Scientist: The target is vertebrate mitochondrial glutaredoxin-2: MGNALWTRPPDTAEGEYVRDTVASNCVVIFSKTACPYCTMAKRAFDEIGARYLAVELDRRADGRALQQALALATGARTVPQVFVNGRCIGGGTETQRLSQQGRLAALVAKCRLPDAGTANAEAAGAER

The starting antibody Fv is: VH: EVKLQQSGAELARPGTSVKLSCKASGYTFTGDSIQWIKQRPGQGLEWIGAVNLDTGYTRFSQKFKGKATLTADKSSSTAYMQLSSLSSEDSAVYFCARQLWSSDFFIDLGMDYWGQGTSVTVSA VL: DIVMTQSQKFMSTSIGDRVSITCKASQNIGNRVAWYQQKPGQSPKLLIYSADTRHTGVPDRFIGSESGTDFTLTISNMQSEDLADYFCQQLITSLLAFGAGTKLELK

Folding the sequences together gives this model.
Amino acid sequence: MGNALWTRPPDTAEGEYVRDTVASNCVVIFSKTACPYCTMAKRAFDEIGARYLAVELDRRADGRALQQALALATGARTVPQVFVNGRCIGGGTETQRLSQQGRLAALVAKCRLPDAGTANAEAAGAER
Amino acid sequence: EVKLQQSGAELARPGTSVKLSCKASGYTFTGDSIQWIKQRPGQGLEWIGAVNLDTGYTRFSQKFKGKATLTADKSSSTAYMQLSSLSSEDSAVYFCARQLWSSDFFIDLGMDYWGQGTSVTVSA
Amino acid sequence: DIVMTQSQKFMSTSIGDRVSITCKASQNIGNRVAWYQQKPGQSPKLLIYSADTRHTGVPDRFIGSESGTDFTLTISNMQSEDLADYFCQQLITSLLAFGAGTKLELK
């Protein structure tokens, strides 16, 4: 699972944000709001009822720098980049595959990290 | 074998500065930061800050901003800490340490290698 | 900032006892906790990381556990070499913090 050459996020403000965010949340999706593969990843977590933190790079002034920090750490230049329990599990396709295999719920259940704190926007909107 | 070798004990007068060193050897220093920790006699451990050996990027505990300056020399794999405007409260043992990293989980696990410590004594 | 509180500065114990040292985080930090042992005149040694995982070479009588924001280091059969200072540390953020330490002493 993931790349064989994972490295510590760079020691920059952006790398510290990536490191701190991944370390403090069970599920983190580095995302862009109009990205179909990002939507795919989000729906995979919605289907298992899991909370996630979506970091929308296209809505942040530092989004390009954050994406570069992620690329240096993971080797991937694209979104989404999905983390569960501090572990990079890949992008939208890899997340969907884990969900179809029934393994995504098991990974989330093993979290020893705080949840993201809010339900996904789609799930929260549906409850109204 | 990972080794952190610290410079020798320092005797200093109040109001002066000292510069401590921590030389890292025995592992690849890709992306690693050297942590600095203060311990006054009979007291606990205080995290001062960290410096990256490759980039020179620094992080500081708020308490030590303005007191400590952290630098690195990549070619010698050596981190430095300068303590300025010394007072008796700066008399302590100062440690450097390496943080254990998990590549599988993108997390820091703890400080698994420590230097031997450098004693700094500030007296009139 | 995250504060790690070790409420007991000293604990008296006897060889062979079970002793528990506690550490409370000021907020939810998951399992991002390490424990260190420090003997007089020595550098700290890493004992436990990720709240409950022993570092290489640490005897199995050292047991880390968590409940919410409360973290516990338990020594199940206290030995004379275990008389030391013990520190917890949070690692959920890059701005690290140690607890104030707990010193184990003989009764």

Where does it sit?

Colleague: Across a loop carrying Arg8 and Asp11, the helix around Arg19, and stretches around Gly86 and Arg112. Unprefixed residues are the target's; H: and L: mark the antibody's heavy and light chains, each numbered sequentially. Every structure and outcome here is computed, not measured.

Scientist: Take H:p.Ile107Tyr, L:p.Asn31Gln and L:p.Ile92Glu. The old residues touch Ala23, Arg112, and Arg19, Ser24 and Pro114, respectively. Is this variant a predicted improvement?

Colleague: No, a step backward. No reliable pose emerges, and no single substitution can be blamed.

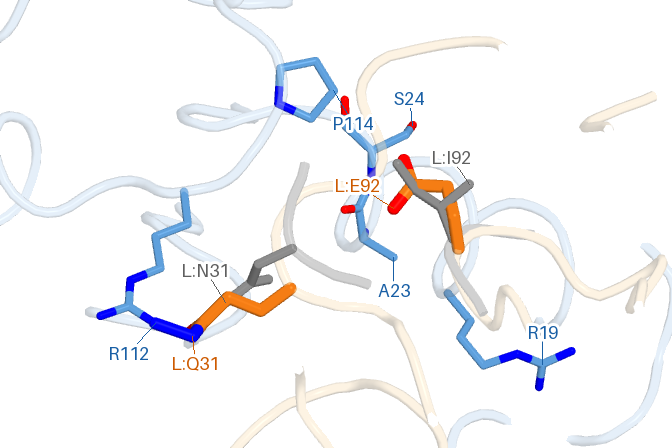
L:p.Ile92Glu and L:p.Asn31Gln near Arg19, Ser24, Arg112 and Pro114, with old side chains gray, new ones orange and target residues blue. Each close-up shows one of several predicted models, with close polar atoms joined by dashes; the description keeps to bonds found in a majority of the models.

Scientist: H:Ile107, in CDR-H3, rests against Ala23. How does H:p.Ile107Leu affect the predicted favourability of binding?

Colleague: It rises greatly, making this the parent, our running best. Leucine keeps Ala23 and adds Gly86 and Leu113. Branching farther from the backbone probably fits this nonpolar patch better.

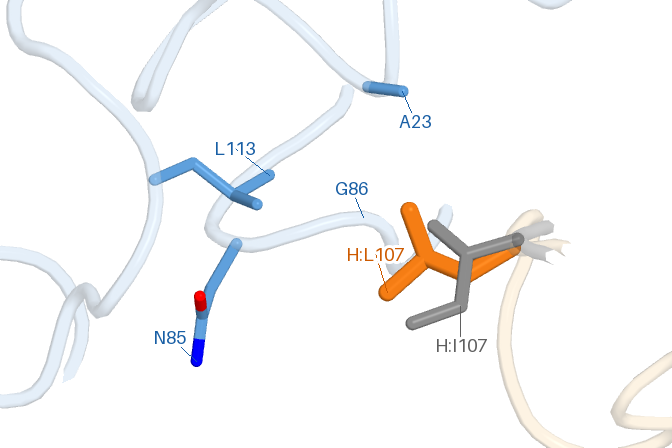
H:p.Ile107Leu with Ala23, Gly86 and Leu113.

Scientist: H:Trp101 lies against Thr7, Arg8 and Pro9, L:Thr93 grazes Arg19 and Asp20, and L:Ser94 hydrogen-bonds to Glu16 and Asp20. What should H:p.Trp101Gln, L:p.Thr93Asn and L:p.Ser94Asn do to binding strength?

Colleague: Probably weaken it greatly. The model finds no dependable pose. Losing the ring or the serine's bonds could be responsible.

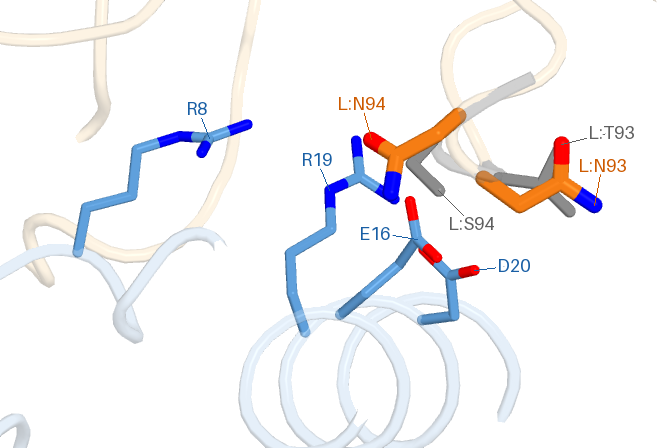
L:p.Ser94Asn and L:p.Thr93Asn overlaid on the parent's pose, near Glu16, Arg19 and Asp20.

Scientist: H:Asp108 forms salt bridges with Arg8 and Arg19. Does H:p.Asp108Asn leave predicted binding better or worse?

Colleague: Far worse. Asparagine makes no lasting contact, the pose shifts, and H:Phe106 loses its backbone hydrogen bond to Gly86. The charge apparently anchors this version of CDR-H3.

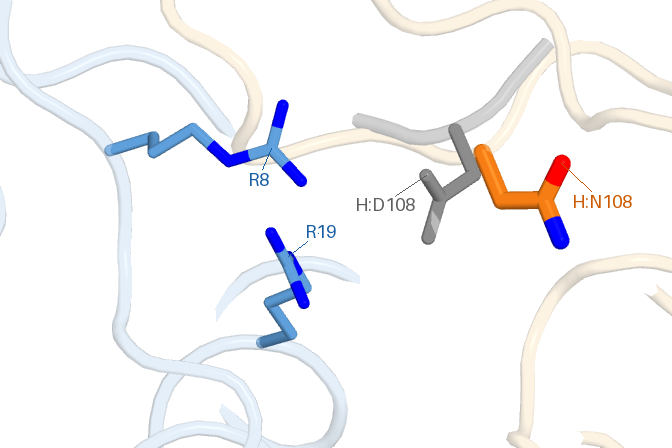
H:p.Asp108Asn with Arg8 and Arg19.

Scientist: L:Asp52, in CDR-L2, pairs with Arg112. Does L:p.Asp52Arg gain or lose predicted affinity?

Colleague: It loses a great deal. Arginine lies against Arg112, probably replacing attraction with repulsion, and H:Leu107 loses Leu113.

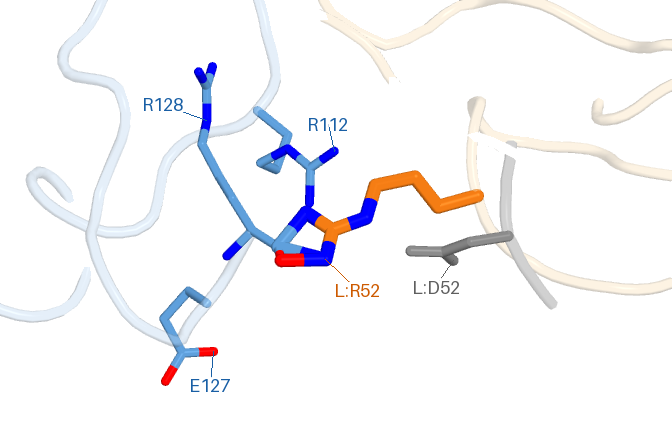
L:p.Asp52Arg with Arg112, Glu127 and Arg128.

Scientist: Next come H:p.Tyr57Leu, H:p.Leu107Phe, L:p.Leu91Val and L:p.Ile92Lys. H:Tyr57 touches Asp11, Thr12 and Glu16; H:Leu107 touches Ala23, Gly86 and Leu113. Both light-chain backbones bond to Arg19, and L:Ile92 meets Ser24 and Pro114. A predicted improvement?

Colleague: No, a large step backward. The placement is too uncertain for contacts to explain it.

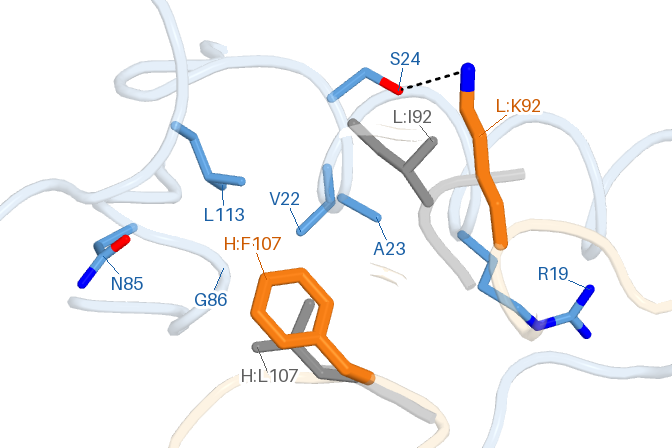
H:p.Leu107Phe and L:p.Ile92Lys near Arg19, Ala23, Ser24, Gly86 and Leu113.

Scientist: H:Asn52, in CDR-H2, hydrogen-bonds to Asp11. How does H:p.Asn52Tyr affect computed favourability?

Colleague: It goes down. Tyrosine bonds to Arg8 and Arg19 instead, while Asp11 loses its hydrogen bond from H:Ser33 and its salt bridge with H:Arg59. The ring probably crowds that polar network.

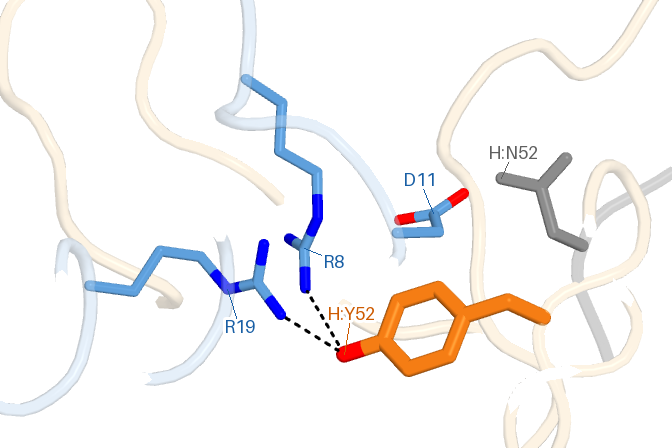
H:p.Asn52Tyr with Arg8, Asp11 and Arg19.

Scientist: H:Asp104 only brushes Trp6 and Arg87. What do you expect H:p.Asp104Glu to do to binding strength?

Colleague: Probably weaken it. The longer acid forms a salt bridge with Arg87, but H:Phe106 loses its Gly86 bond and H:Leu107 loses Leu113. In this parent, those losses seem to outweigh the gain.

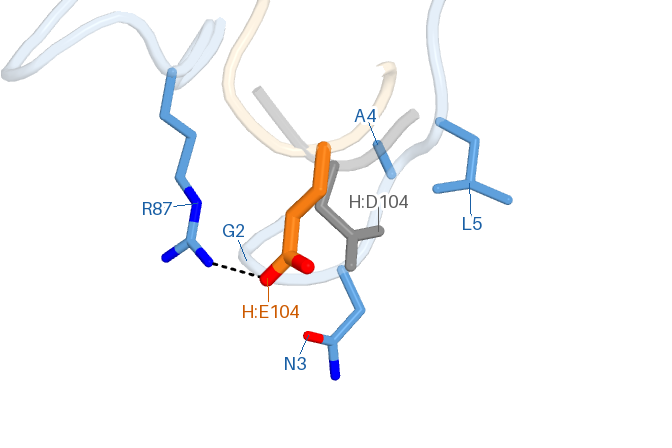
H:p.Asp104Glu with Leu5 and Arg87.

Scientist: H:Asp32 has no stable contact, H:Ser33 bonds to Asp11, and L:Gly30 skims Arg112, Leu113 and Pro114. Do H:p.Asp32Glu, H:p.Ser33Trp and L:p.Gly30Ile leave modelled binding better or worse?

Colleague: Much worse. Glutamate stays unengaged, tryptophan presses against Arg8 and Asp11, and isoleucine meets Ser24 and Asn25. The H:Arg59–Asp11 bridge and H:Leu107–Leu113 contact disappear, perhaps displaced by the added bulk.

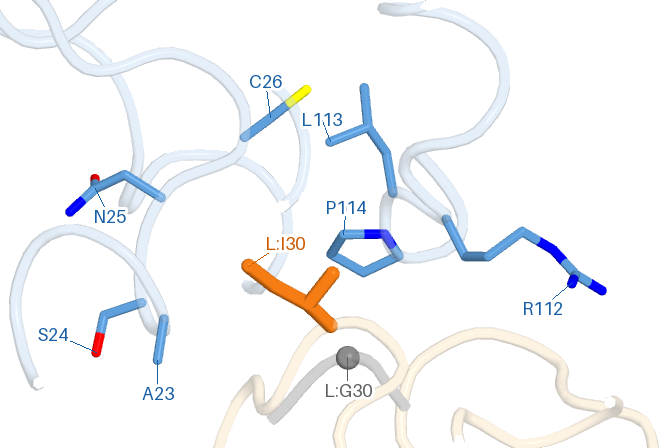
L:p.Gly30Ile near Ser24, Asn25, Arg112, Leu113 and Pro114.

Scientist: H:Arg59 pairs with Asp11 and Glu16, and L:Ser94 bonds to Glu16 and Asp20. L:Ser50 grazes Arg112, and L:Thr93 grazes Arg19 and Asp20. With H:p.Arg59Tyr, L:p.Ser50Gly, L:p.Thr93Ile and L:p.Ser94Asn, is predicted affinity gained or lost?

Colleague: Much is lost, and no trustworthy pose remains. Replacing two partners of the target's acidic residues is a plausible cause.

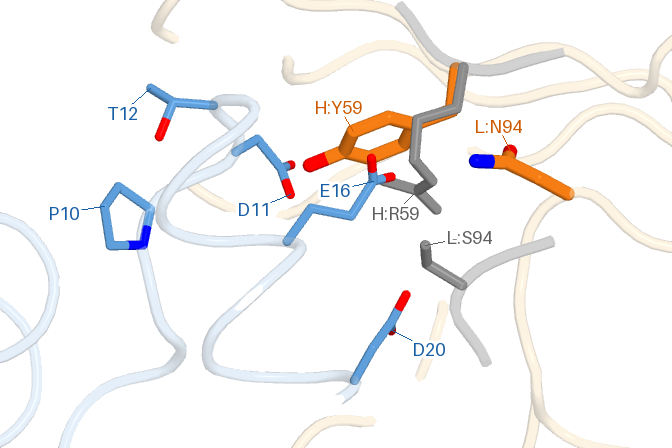
H:p.Arg59Tyr and L:p.Ser94Asn overlaid on the parent's pose, near Asp11, Glu16 and Asp20.

Scientist: Consider H:p.Trp101Tyr, H:p.Phe105Ser and H:p.Asp108Asn. The tryptophan covers Thr7, Arg8 and Pro9, the phenylalanine touches Gly86 and Arg87, and the aspartate bridges Arg8 and Arg19. Is this predicted to beat the parent?

Colleague: Yes, and it becomes the parent. Tyrosine keeps Arg8, serine keeps both contacts, and asparagine rests on Arg19. H:Asp104 gains a salt bridge with Arg87, and H:Phe106 trades Thr74 for Val18 and Val22. Since H:p.Asp108Asn alone hurts, its smaller neighbours probably let the loop settle differently.

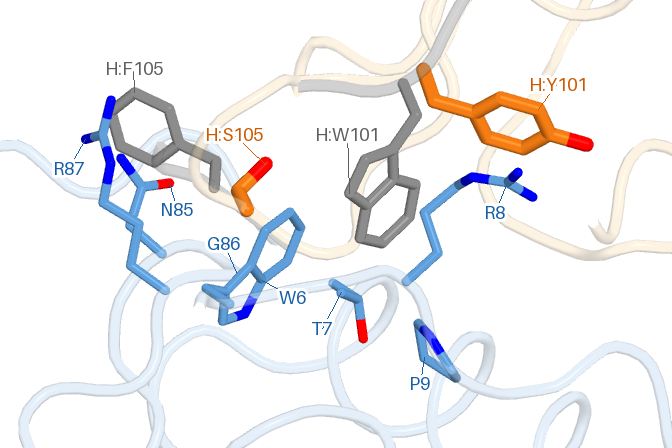
H:p.Phe105Ser and H:p.Trp101Tyr near Arg8, Pro9, Gly86 and Arg87.

Scientist: H:Asn52 bonds to Asp11, H:Thr58 has no regular partner, H:Ser103 brushes Trp6, and L:Ile29 brushes Pro114. How do H:p.Asn52Ser, H:p.Thr58Ser, H:p.Ser103Ile and L:p.Ile29Val affect predicted favourability?

Colleague: It goes up, and all four carry forward. H:Ser52 keeps the Asp11 bond, while the other three contribute little or no contact. H:Ser33 releases Asp11, but H:Thr55 bonds to its backbone and H:Tyr57 packs against Glu16. CDR-H2 may sit closer, though no substitution is isolated.

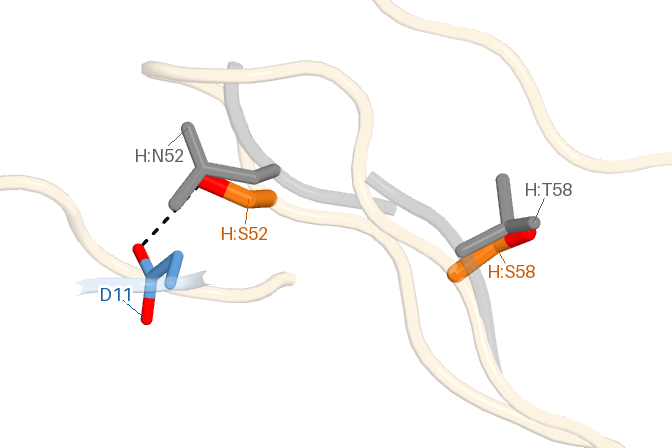
H:p.Asn52Ser and H:p.Thr58Ser with Asp11.

Scientist: H:Asp104 now touches Arg87 and pairs with its charge. What should H:p.Asp104Glu do to binding strength here?

Colleague: Probably nothing, so the parent stays. Glutamate keeps the salt bridge, and its extra length apparently adds little.

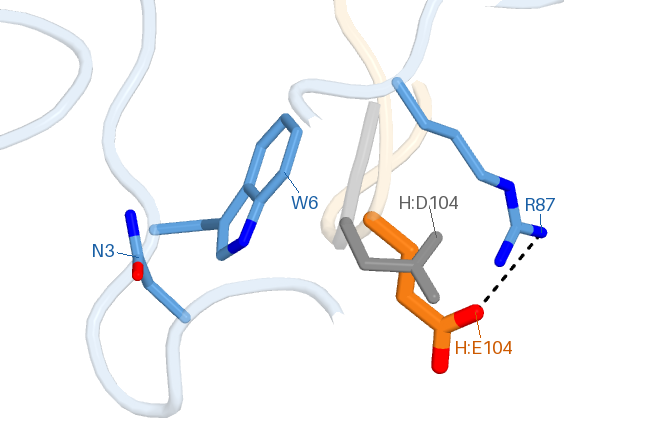
H:p.Asp104Glu with Asn3, Trp6 and Arg87.

Scientist: H:Tyr101 lies against Arg8, L:Val29 grazes Pro114, and L:Ile92 contacts Ser24 and Pro114. Do H:p.Tyr101Trp, L:p.Val29Ile and L:p.Ile92Leu leave predicted binding better or worse?

Colleague: Far worse. Tryptophan adds Arg19, but both light-chain positions lose Pro114. The H:Arg59–Glu16 bridge and H:Leu107–Leu113 contact also go, suggesting a disturbance across the interface.

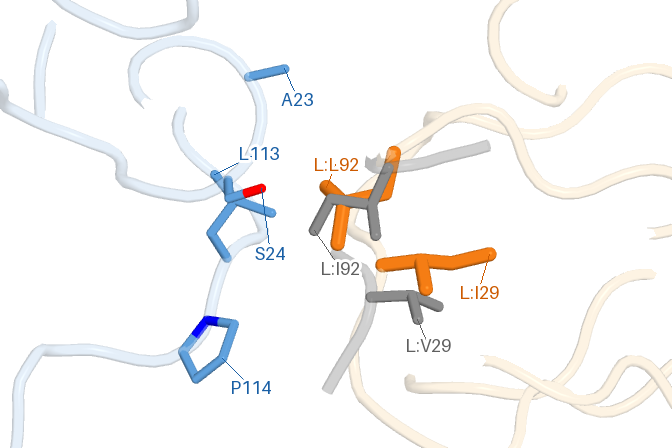
L:p.Ile92Leu and L:p.Val29Ile near Ser24, Leu113 and Pro114.

Scientist: Which design is best overall?

Colleague: The variant that introduces H:Ser52, which ranks far above the start and has a confidently predicted interface: VH: EVKLQQSGAELARPGTSVKLSCKASGYTFTGDSIQWIKQRPGQGLEWIGAVSLDTGYSRFSQKFKGKATLTADKSSSTAYMQLSSLSSEDSAVYFCARQLYSIDSFLNLGMDYWGQGTSVTVSA VL: DIVMTQSQKFMSTSIGDRVSITCKASQNVGNRVAWYQQKPGQSPKLLIYSADTRHTGVPDRFIGSESGTDFTLTISNMQSEDLADYFCQQLITSLLAFGAGTKLELK

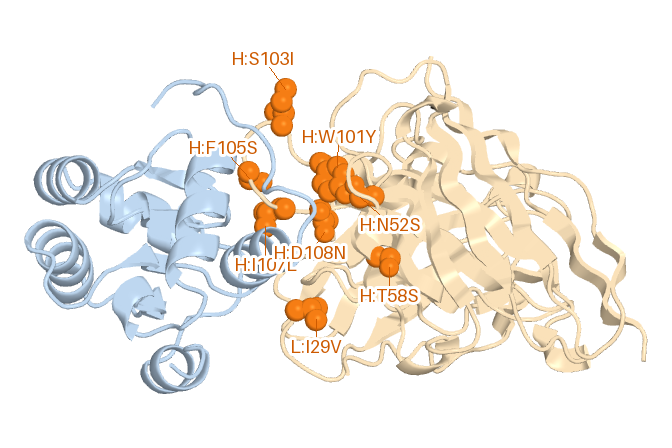
The final complex, target pale blue and binder pale orange, with side chains that differ from the start as orange spheres.

Scientist: So what does this target want?

Colleague: The predictions favor a nonpolar centre: H:Phe106 against Pro9, Val18, Val22 and Phe83, its backbone bonded to Gly86, and H:Leu107 reaching Ala23 and Leu113. Beside it, L:Ile92 covers Ser24 and Pro114.

Around that centre, they favor complementary charges: H:Asp32 for Arg8, H:Asp104 for Arg87, L:Asp52 and L:Glu66 for Arg112, and H:Arg59 for Glu16. Small polar side chains at H:52 and H:55 suit Asp11, while H:Tyr57 bonds to Glu16 and L:Ser94 to Glu16 and Asp20.

They disfavor positive charge facing Arg112, bulky rings at H:52 or possibly H:33, and new contacts made at the expense of Leu113 or Gly86. Neutralizing H:108 is tolerated only alongside the smaller residues at H:101 and H:105.